# Mutating a nanobody against a winged helix-turn-helix domain

The target is an ArnR1-like winged helix-turn-helix domain-containing protein from Methanosarcinales, and the sequence used may cover just one domain.

Target sequence: MEVNTSTGVILKLVEFLKEIHSKELLEITKKLKETFEIQLYAYKVDYTGKINSADYWNDISLLASSDLIKLTGDNPKLSITDRGLNTIQELELELPTQINEVLPQISQRG

Starting nanobody (VHH): QVQLVESGGGLVQAGGSLRLSCAASGSTLSDYMMGWYRQAPGKQRELVAAINPGGNAAYADSVKGRFTLSRDNAKNTVYLQMNSLKPEDTAVYYCNVFQYDSYWGQGTQVTVSS

Predicted structure:
């Protein structure tokens, strides 16, 4: 089943990346939206050039409270849980093909 | 530049309560996920609780049911209500913003005696 929700995209990205800082994943989601016109989040840019989206953090909180991802360490890193892996397997979740084609480049950035 | 000031720590007996505050200045943080961390001597700093922009919070297993995280966006402040405190809760407590790099200041000391 190809994902068509922002939470599904986040969950699959965390699975692929294995471990990623929450702020870095936010940046990746903005790049994916710009490159592929995928409906993810609306982004604001502050004076220092840092981006933010309240809806991104709401999705992170939903995934964590549902025990699909885990937050650890300083400025926390995200990782997938056993329940998150089972959810992906049960629903046969897949990223859109165009996103899959750039995953190796995303992993090089961290 | 955002500045975060932790307060409300102190010495309390086991079973007691404390309320920590994290006041922010320099930017409005209502659209950010905020976290409370703690570090005991000789241990790594750990995430204790986090609250999203919508006001929903998540907690480490060690504090669930005892700690409550809330935010007051009008005051640009996040609160950690700590109830049923245990000696193992003894630590320096820090707040931070998930999106930014660490602003680890001095924190606020919580000491729970038996």
């Amino acid at each position: 089943m190809e994902v068509n929700t922002s939470t599904g995209v986040i969950l699959k990205l965390v699975e692929f990346l294995k471990e990623i800082h929450s702020k870095e994943l936010l940046e990746i989601t903005k790049k994916l939206k710009e490159t592929f016109e995928i409906q993810l989040y609306a982004y604001k840019v502050d004076y220092t050039g840092k981006i933010n989206s309240a809806d991104y953090w709401n999705d992170i909180s939903l995934l964590a409270s549902s025990d699909l991802i885990k937050l650890t360490g300083d400025n926390p890193k995200l990782s997938i849980t056993d329940r998150g892996l089972n959810t992906i397997q049960e629903l046969e979740l897949e990223l859109p093909t165009q996103i899959n084609e750039v995953l190796p480049q995303i992993s090089q950035r961290g | 530049q955002v500045q975060l000031v932790e307060s409300g720590g102190g010495l309390v007996q086991a079973g007691g309560s404390l309320r920590l505050s994290c006041a922010a200045s320099g930017s409005t943080l209502s659209d950010y996920m905020m976290g409370w961390y703690r570090q005991a001597p000789g241990k790594q700093r750990e995430l204790v609780a986090a609250i999203n922009p919508g006001g929903n919070a998540a907690y480490a297993d060690s504090v669930k049911g005892r700690f409550t995280l809330s935010r007051d966006n009008a005051k640009n402040t996040v609160y950690l209500q700590m109830n049923s405190l245990k000696p193992e809760d003894t630590a320096v407590y820090y707040c931070n913003v998930f999106q930014y790099d660490s602003y680890w200041g001095q924190g606020t000391q919580v000491t729970v005696s038996s």

The site centers on the target helix bearing Trp57, Asn58 and Ser61, flanked by the stretch from Asp46 to Asn52, by Lys23, and by the loop around Asp74. Numbering runs sequentially along each chain, without an antibody scheme.

Every structure here is predicted, and every verdict on binding is computed from those structures rather than measured. Mutations are always in the nanobody, and each variant is compared with the parent, the best design so far.

## 1. What do Met33Ala, Asn56Thr and Phe98Leu do?

Met33 in CDR1 and Phe98 in CDR3 both rest against target Trp57, also reaching target Ser61 and Pro76, respectively. Asn56 in CDR2 grazes target Ser61.

The variant is predicted to be strongly deleterious, and no reliable binding pose emerges. Shrinking two hydrophobic side chains probably leaves the tryptophan poorly covered.

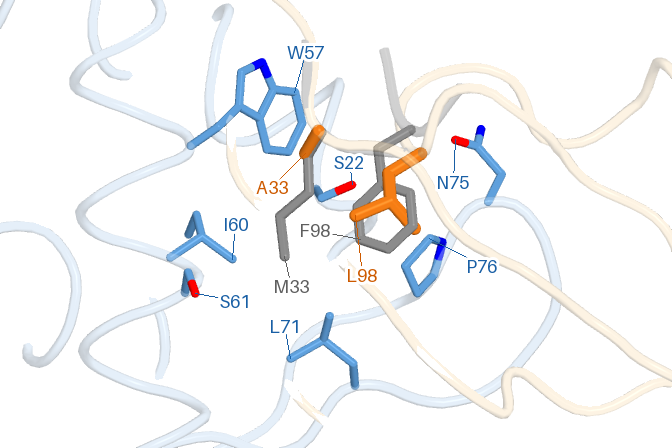
Phe98Leu and Met33Ala are overlaid on the parent's pose near Trp57, Ser61 and Pro76, with old side chains gray, new ones orange and target residues blue. Each close-up shows one of several predicted models, with close polar atoms joined by dashes; a bond that most other predictions lack is treated as absent in the text.

## 2. How do Asp31Ala, Asn52Leu and Asp101Glu fare?

Asp31 in CDR1 forms a salt bridge with target Lys44, as Asp101 in CDR3 does with target Lys23. The nanobody's Asn52, in CDR2, hydrogen-bonds to target Asn58 and Ser61.

Together the mutations are computed to be highly unfavorable, leaving the pose uncertain. Leucine may fit badly against this polar helix face, though the altered acids could also matter.

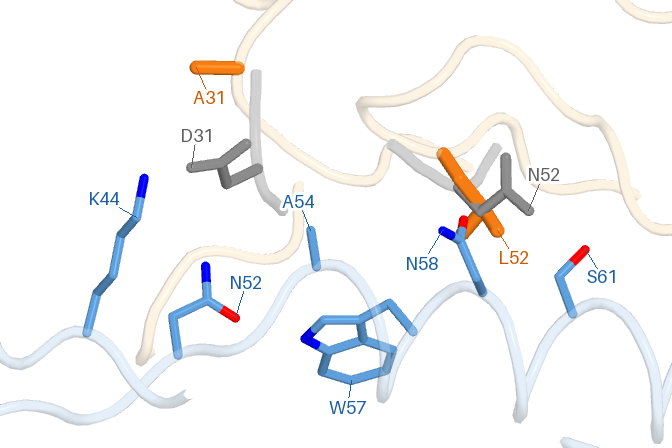
Asn52Leu and Asp31Ala appear with target Lys44, Asn58 and Ser61.

## 3. What follows from Tyr32Asn, Asn52Ile and Asn56Tyr?

Tyr32 in CDR1 leans on the target's Asn52. The nanobody's Asn52 bonds to target Asn58 and Ser61, and its Asn56 brushes that serine.

A strongly deleterious effect is predicted, with no dependable pose. Branched isoleucine and bulky tyrosine may crowd CDR2 off the helix.

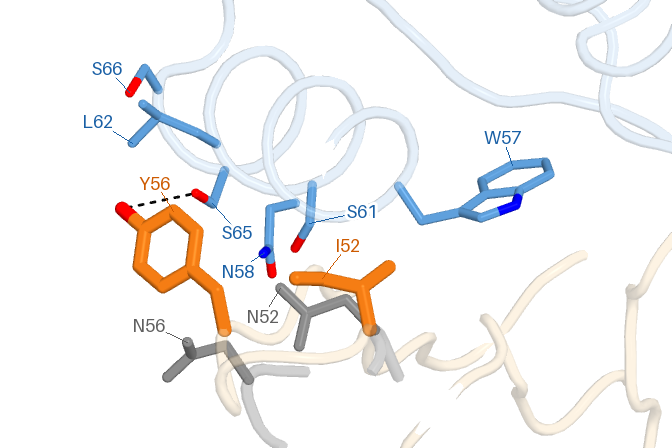
Asn52Ile and Asn56Tyr are shown beside target Asn58, Ser61 and Ser65.

## 4. What about Met33Phe with Asn52Phe?

Both original residues touch target Ser61, with Met33 also meeting target Trp57 and the nanobody's Asn52 meeting target Asn58.

The pair is computed to be very unfavorable and cannot be docked with confidence. Two rigid rings probably need more room than this surface offers.

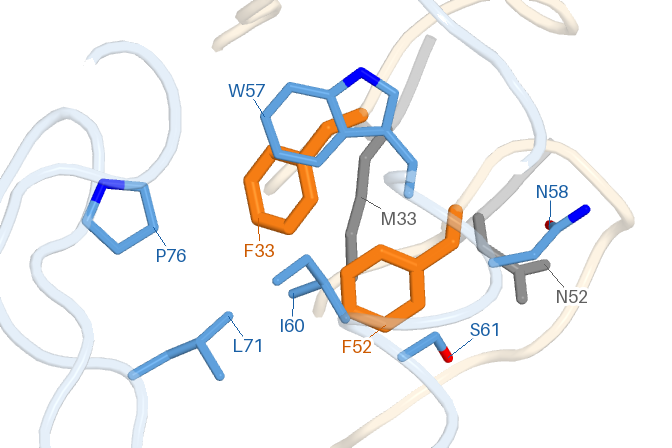
Asn52Phe and Met33Phe are overlaid on the parent's pose by target Trp57, Asn58 and Ser61.

## 5. How does Tyr32Lys combine with Met33Phe?

In the parent, Tyr32 contacts target Asn52, while Met33 lies across target Trp57 and Ser61.

The prediction is strongly deleterious, and the binding mode is unresolved. Phenylalanine may lack methionine's ability to bend around the tryptophan, but the added positive charge is also a suspect.

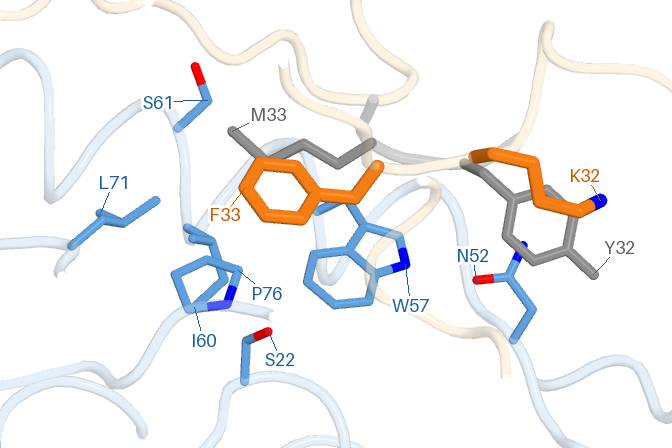
Met33Phe and Tyr32Lys are superposed on the parent's pose near target Asn52, Trp57 and Ser61.

## 6. What happens with Tyr32Lys and Pro53Asp?

Tyr32 sits against target Asn52, and Pro53 in CDR2 nestles against target Ala54 and Trp57.

This variant is computed to be highly unfavorable, without a credible pose. Aspartate plausibly suits that nonpolar patch poorly, and removing proline may loosen the loop.

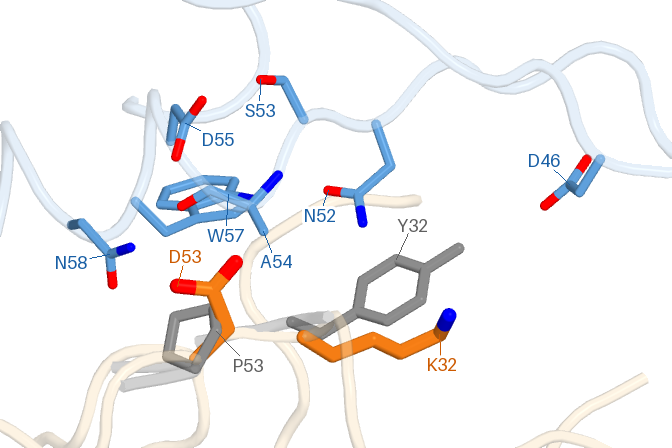
Pro53Asp and Tyr32Lys are overlaid on the parent's pose beside target Asn52, Ala54 and Trp57.

## 7. Where do Pro53Tyr and Tyr100Asp lead?

Pro53 touches target Ala54 and Trp57. Tyr100 in CDR3 hydrogen-bonds to target Asp46 and lies along target Lys50.

The result is predicted to be deleterious, though less severely than the preceding variants, and the pose is uncertain. An aspartate facing target Asp46 could turn a hydrogen bond into repulsion.

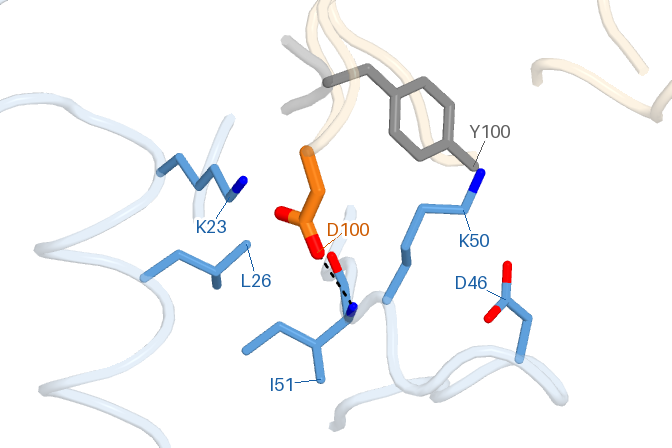
Tyr100Asp is drawn with target Asp46 and Lys50.

## 8. What is the effect of Tyr32Asn and Asn52Trp?

Tyr32 contacts the target's Asn52, while the nanobody's Asn52 bonds to target Asn58 and Ser61.

The computed effect is very unfavorable, and no convincing complex forms. Tryptophan is probably too large for a position so close to the helix.

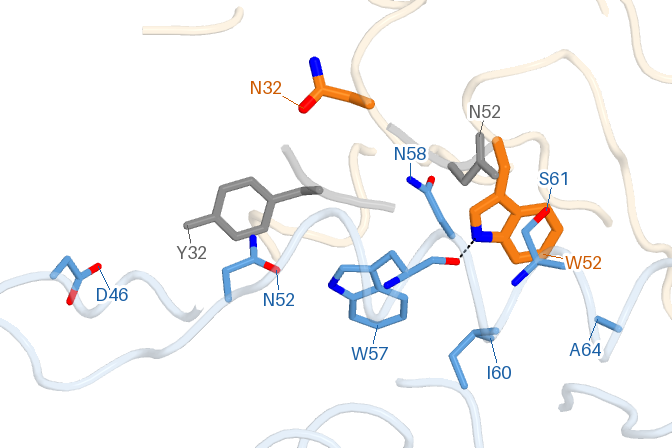
Asn52Trp and Tyr32Asn appear near target Asn52, Asn58 and Ser61.

## 9. How do Asp31Ala, Pro53Tyr and Gly54Asn perform?

Asp31 pairs with target Lys44, and Pro53 meets target Ala54 and Trp57. Gly54 in CDR2 makes a backbone hydrogen bond to target Asn58.

The trio is predicted to be strongly deleterious and has no trustworthy pose. Losing the acid or replacing compact proline with a large ring could be responsible, but no mutation is isolated.

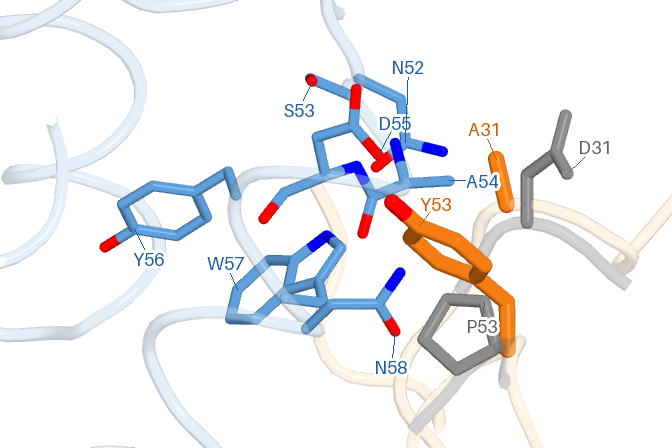
Pro53Tyr and Asp31Ala are laid onto the parent's pose near target Asn52, Ala54 and Trp57.

## 10. What comes of Gly54Asp and Asn56Ser?

Gly54 bonds through its backbone to target Asn58, and Asn56 only skims target Ser61.

These mutations are computed to be highly unfavorable, with no settled pose. A negative charge or a shorter polar reach might hurt, but the parent's contacts do not explain so large a loss.

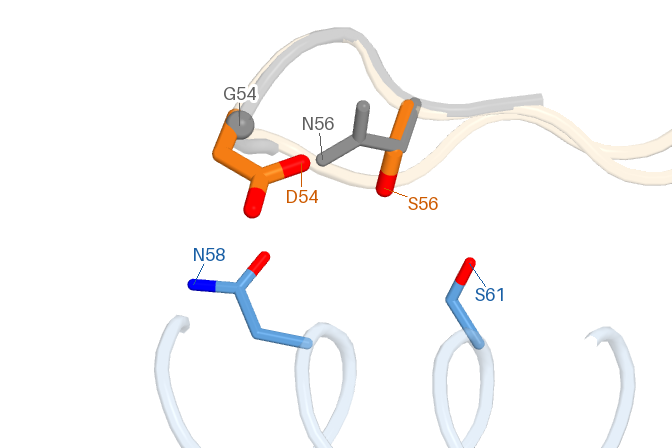
Asn56Ser and Gly54Asp are overlaid on the parent's pose by target Asn58 and Ser61.

## 11. What do Asp31Tyr, Tyr32Ala and Tyr100Trp change?

Asp31 pairs with target Lys44, both it and Tyr32 contact target Asn52, and Tyr100 bonds to target Asp46.

The variant is predicted to be strongly deleterious, and its placement is unreliable. Losing both a carboxylate and the hydroxyl at position 100 may remove useful polar anchors.

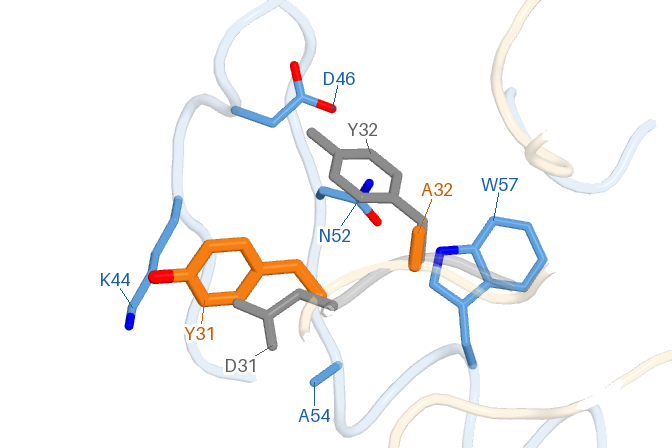
Asp31Tyr and Tyr32Ala are shown with target Lys44, Asn52 and Ala54.

## 12. How do Gln99Ile and Asp101Ile play out?

In CDR3, Gln99 hydrogen-bonds to the backbone of target Ile51 and touches target Trp57. Asp101 pairs with target Lys23.

The computed outcome is very unfavorable, with no confident docking. Isoleucine side chains offer neither hydrogen bonds nor charge, which likely costs both polar links.

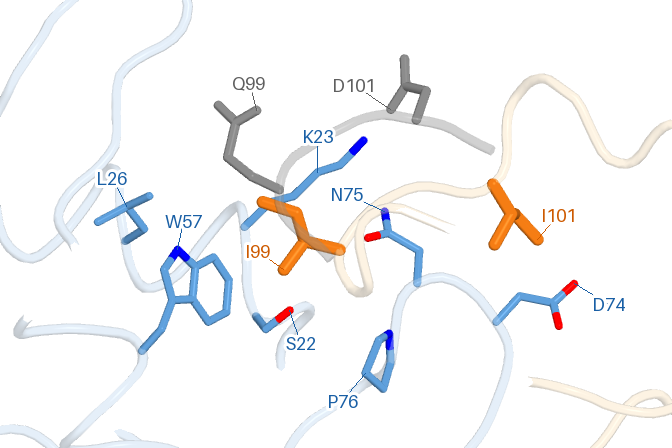
Gln99Ile and Asp101Ile are superposed on the parent's pose near target Lys23 and Trp57.

## 13. What about Tyr32His with Ser102Glu?

Tyr32 rests on target Asn52, while Ser102 in CDR3 has no consistent target contact.

The pair is predicted to be beneficial, and this variant becomes the parent. His32 keeps the contact with target Asn52, Glu102 forms a salt bridge with target Lys50, and Asp101 gains a hydrogen bond to target Asn75. The new charge pair is a plausible cause, although neither mutation is tested alone.

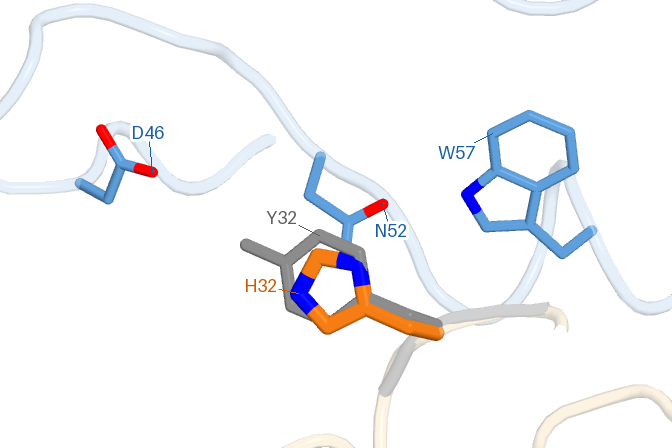
Tyr32His is drawn beside target Asp46, Asn52 and Trp57.

## 14. How do Asn52Arg and Glu102Leu fare?

The nanobody's Asn52 bonds to target Asn58 and Ser61, and Glu102 pairs with target Lys50.

This combination is computed to be highly unfavorable and yields no reliable pose, so the parent stays. Leucine cannot form the salt bridge, and arginine probably crowds the helix.

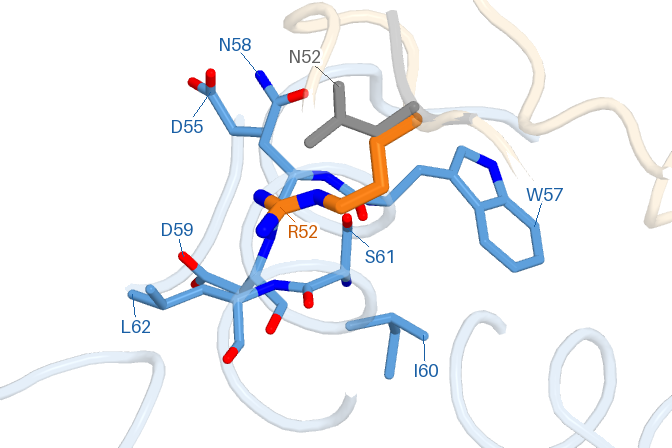
Asn52Arg is overlaid on the parent's pose near target Trp57, Asn58 and Ser61.

## 15. What follows from His32Thr, Asn52Ala and Gln99Trp?

His32 touches the target's Asn52, the nanobody's Asn52 bonds to target Asn58 and Ser61, and Gln99 bonds to the backbone of target Ile51.

A strongly beneficial effect is predicted, and all three mutations carry forward. Trp99 keeps the backbone bond and spreads across target Lys23, Leu26, Lys50, Ile51, Asn52 and Trp57. Thr32 only grazes the target, while Ala52 rests on target Asn58 and Asn56 gains hydrogen bonds to target Ser61. Some contacts disappear, including Tyr100's with target Lys50.

The added packing may help, and alanine may let CDR2 settle closer. That would fit the poor showing of every variant with a bulkier residue 52.

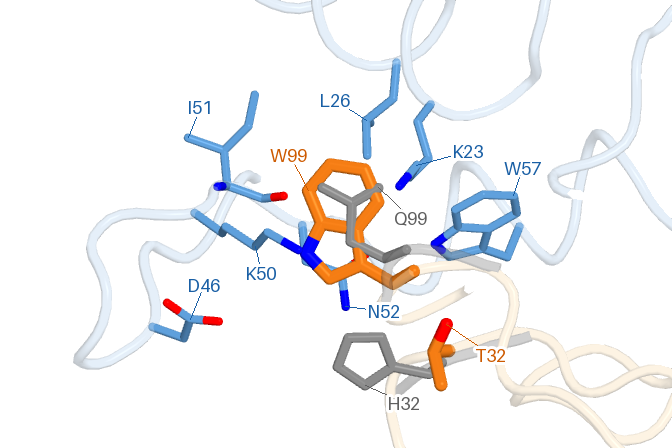
Gln99Trp and His32Thr appear with target Lys23, Leu26, Ile51, Asn52 and Trp57.

## 16. What do Gly54Asn and Trp99Gln do?

Gly54 bonds through its backbone to target Asn58. Trp99 bonds to target Ile51 and packs broadly around it.

The variant is computed to be favorable, and both mutations are kept. Asn54 retains the backbone bond and adds packing against target Asn58, which Ala52 no longer touches. Gln99 still bonds to target Ile51, and Thr32 gains a hydrogen bond to target Trp57.

Tryptophan's broad packing therefore looks dispensable. The loss in variant 9 may likewise reflect Gly54Asn's companion mutations or the different parent.

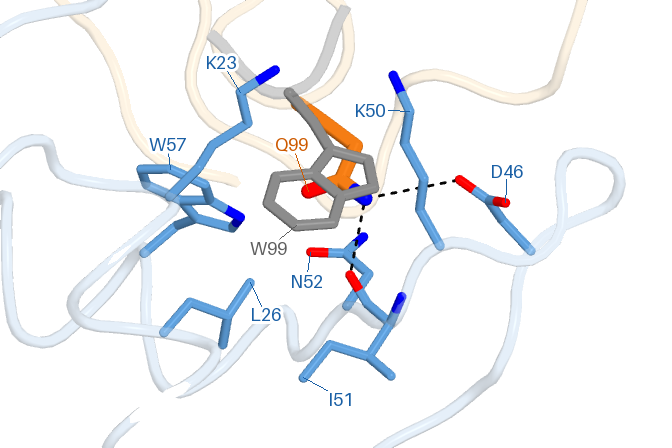
Trp99Gln is shown among target Lys23, Leu26, Ile51, Asn52 and Trp57.

## What does this target want from a binder?

Variant 16 is the best overall. It differs from the start by Tyr32Thr, Asn52Ala, Gly54Asn and Ser102Glu, and is predicted to bind far better, with a confidently modelled interface.

Final sequence: QVQLVESGGGLVQAGGSLRLSCAASGSTLSDTMMGWYRQAPGKQRELVAAIAPNGNAAYADSVKGRFTLSRDNAKNTVYLQMNSLKPEDTAVYYCNVFQYDEYWGQGTQVTVSS

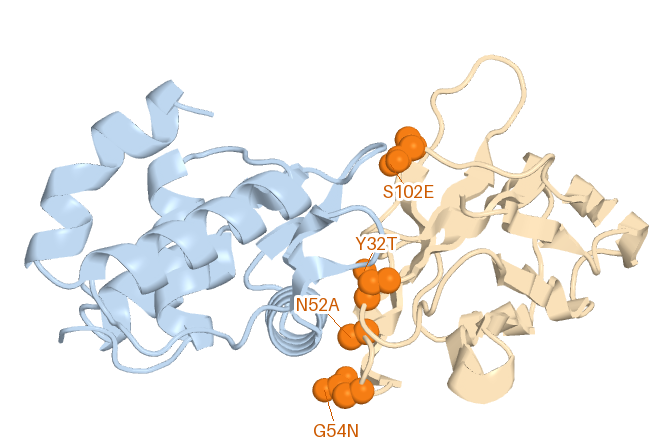
The final complex shows the target in pale blue and the nanobody in pale orange, with side chains that differ from the start as orange spheres.

The predictions favor a hydrophobic core of Met33, Pro53 and Phe98 around target Trp57, with Thr32 hydrogen-bonding to it. Along the same helix, they favor a small residue at nanobody position 52 and neutral amides at 54 and 56, facing target Asn58, Ser61 and Ser65.

Polar partners surround this core. Position 99 suits a hydrogen-bond donor for the backbone of target Ile51, while Asp31 and Tyr100 bond to target Asn52 and Asp46, respectively. Asp101 and Glu102 pair with target Lys23 and Lys50, and framework Arg45 pairs with target Asp74.

The predictions argue against bulk at position 52, replacing the core residues, and swapping the CDR3 acids for hydrophobic side chains. Because every variant combines mutations, each preference remains an inference.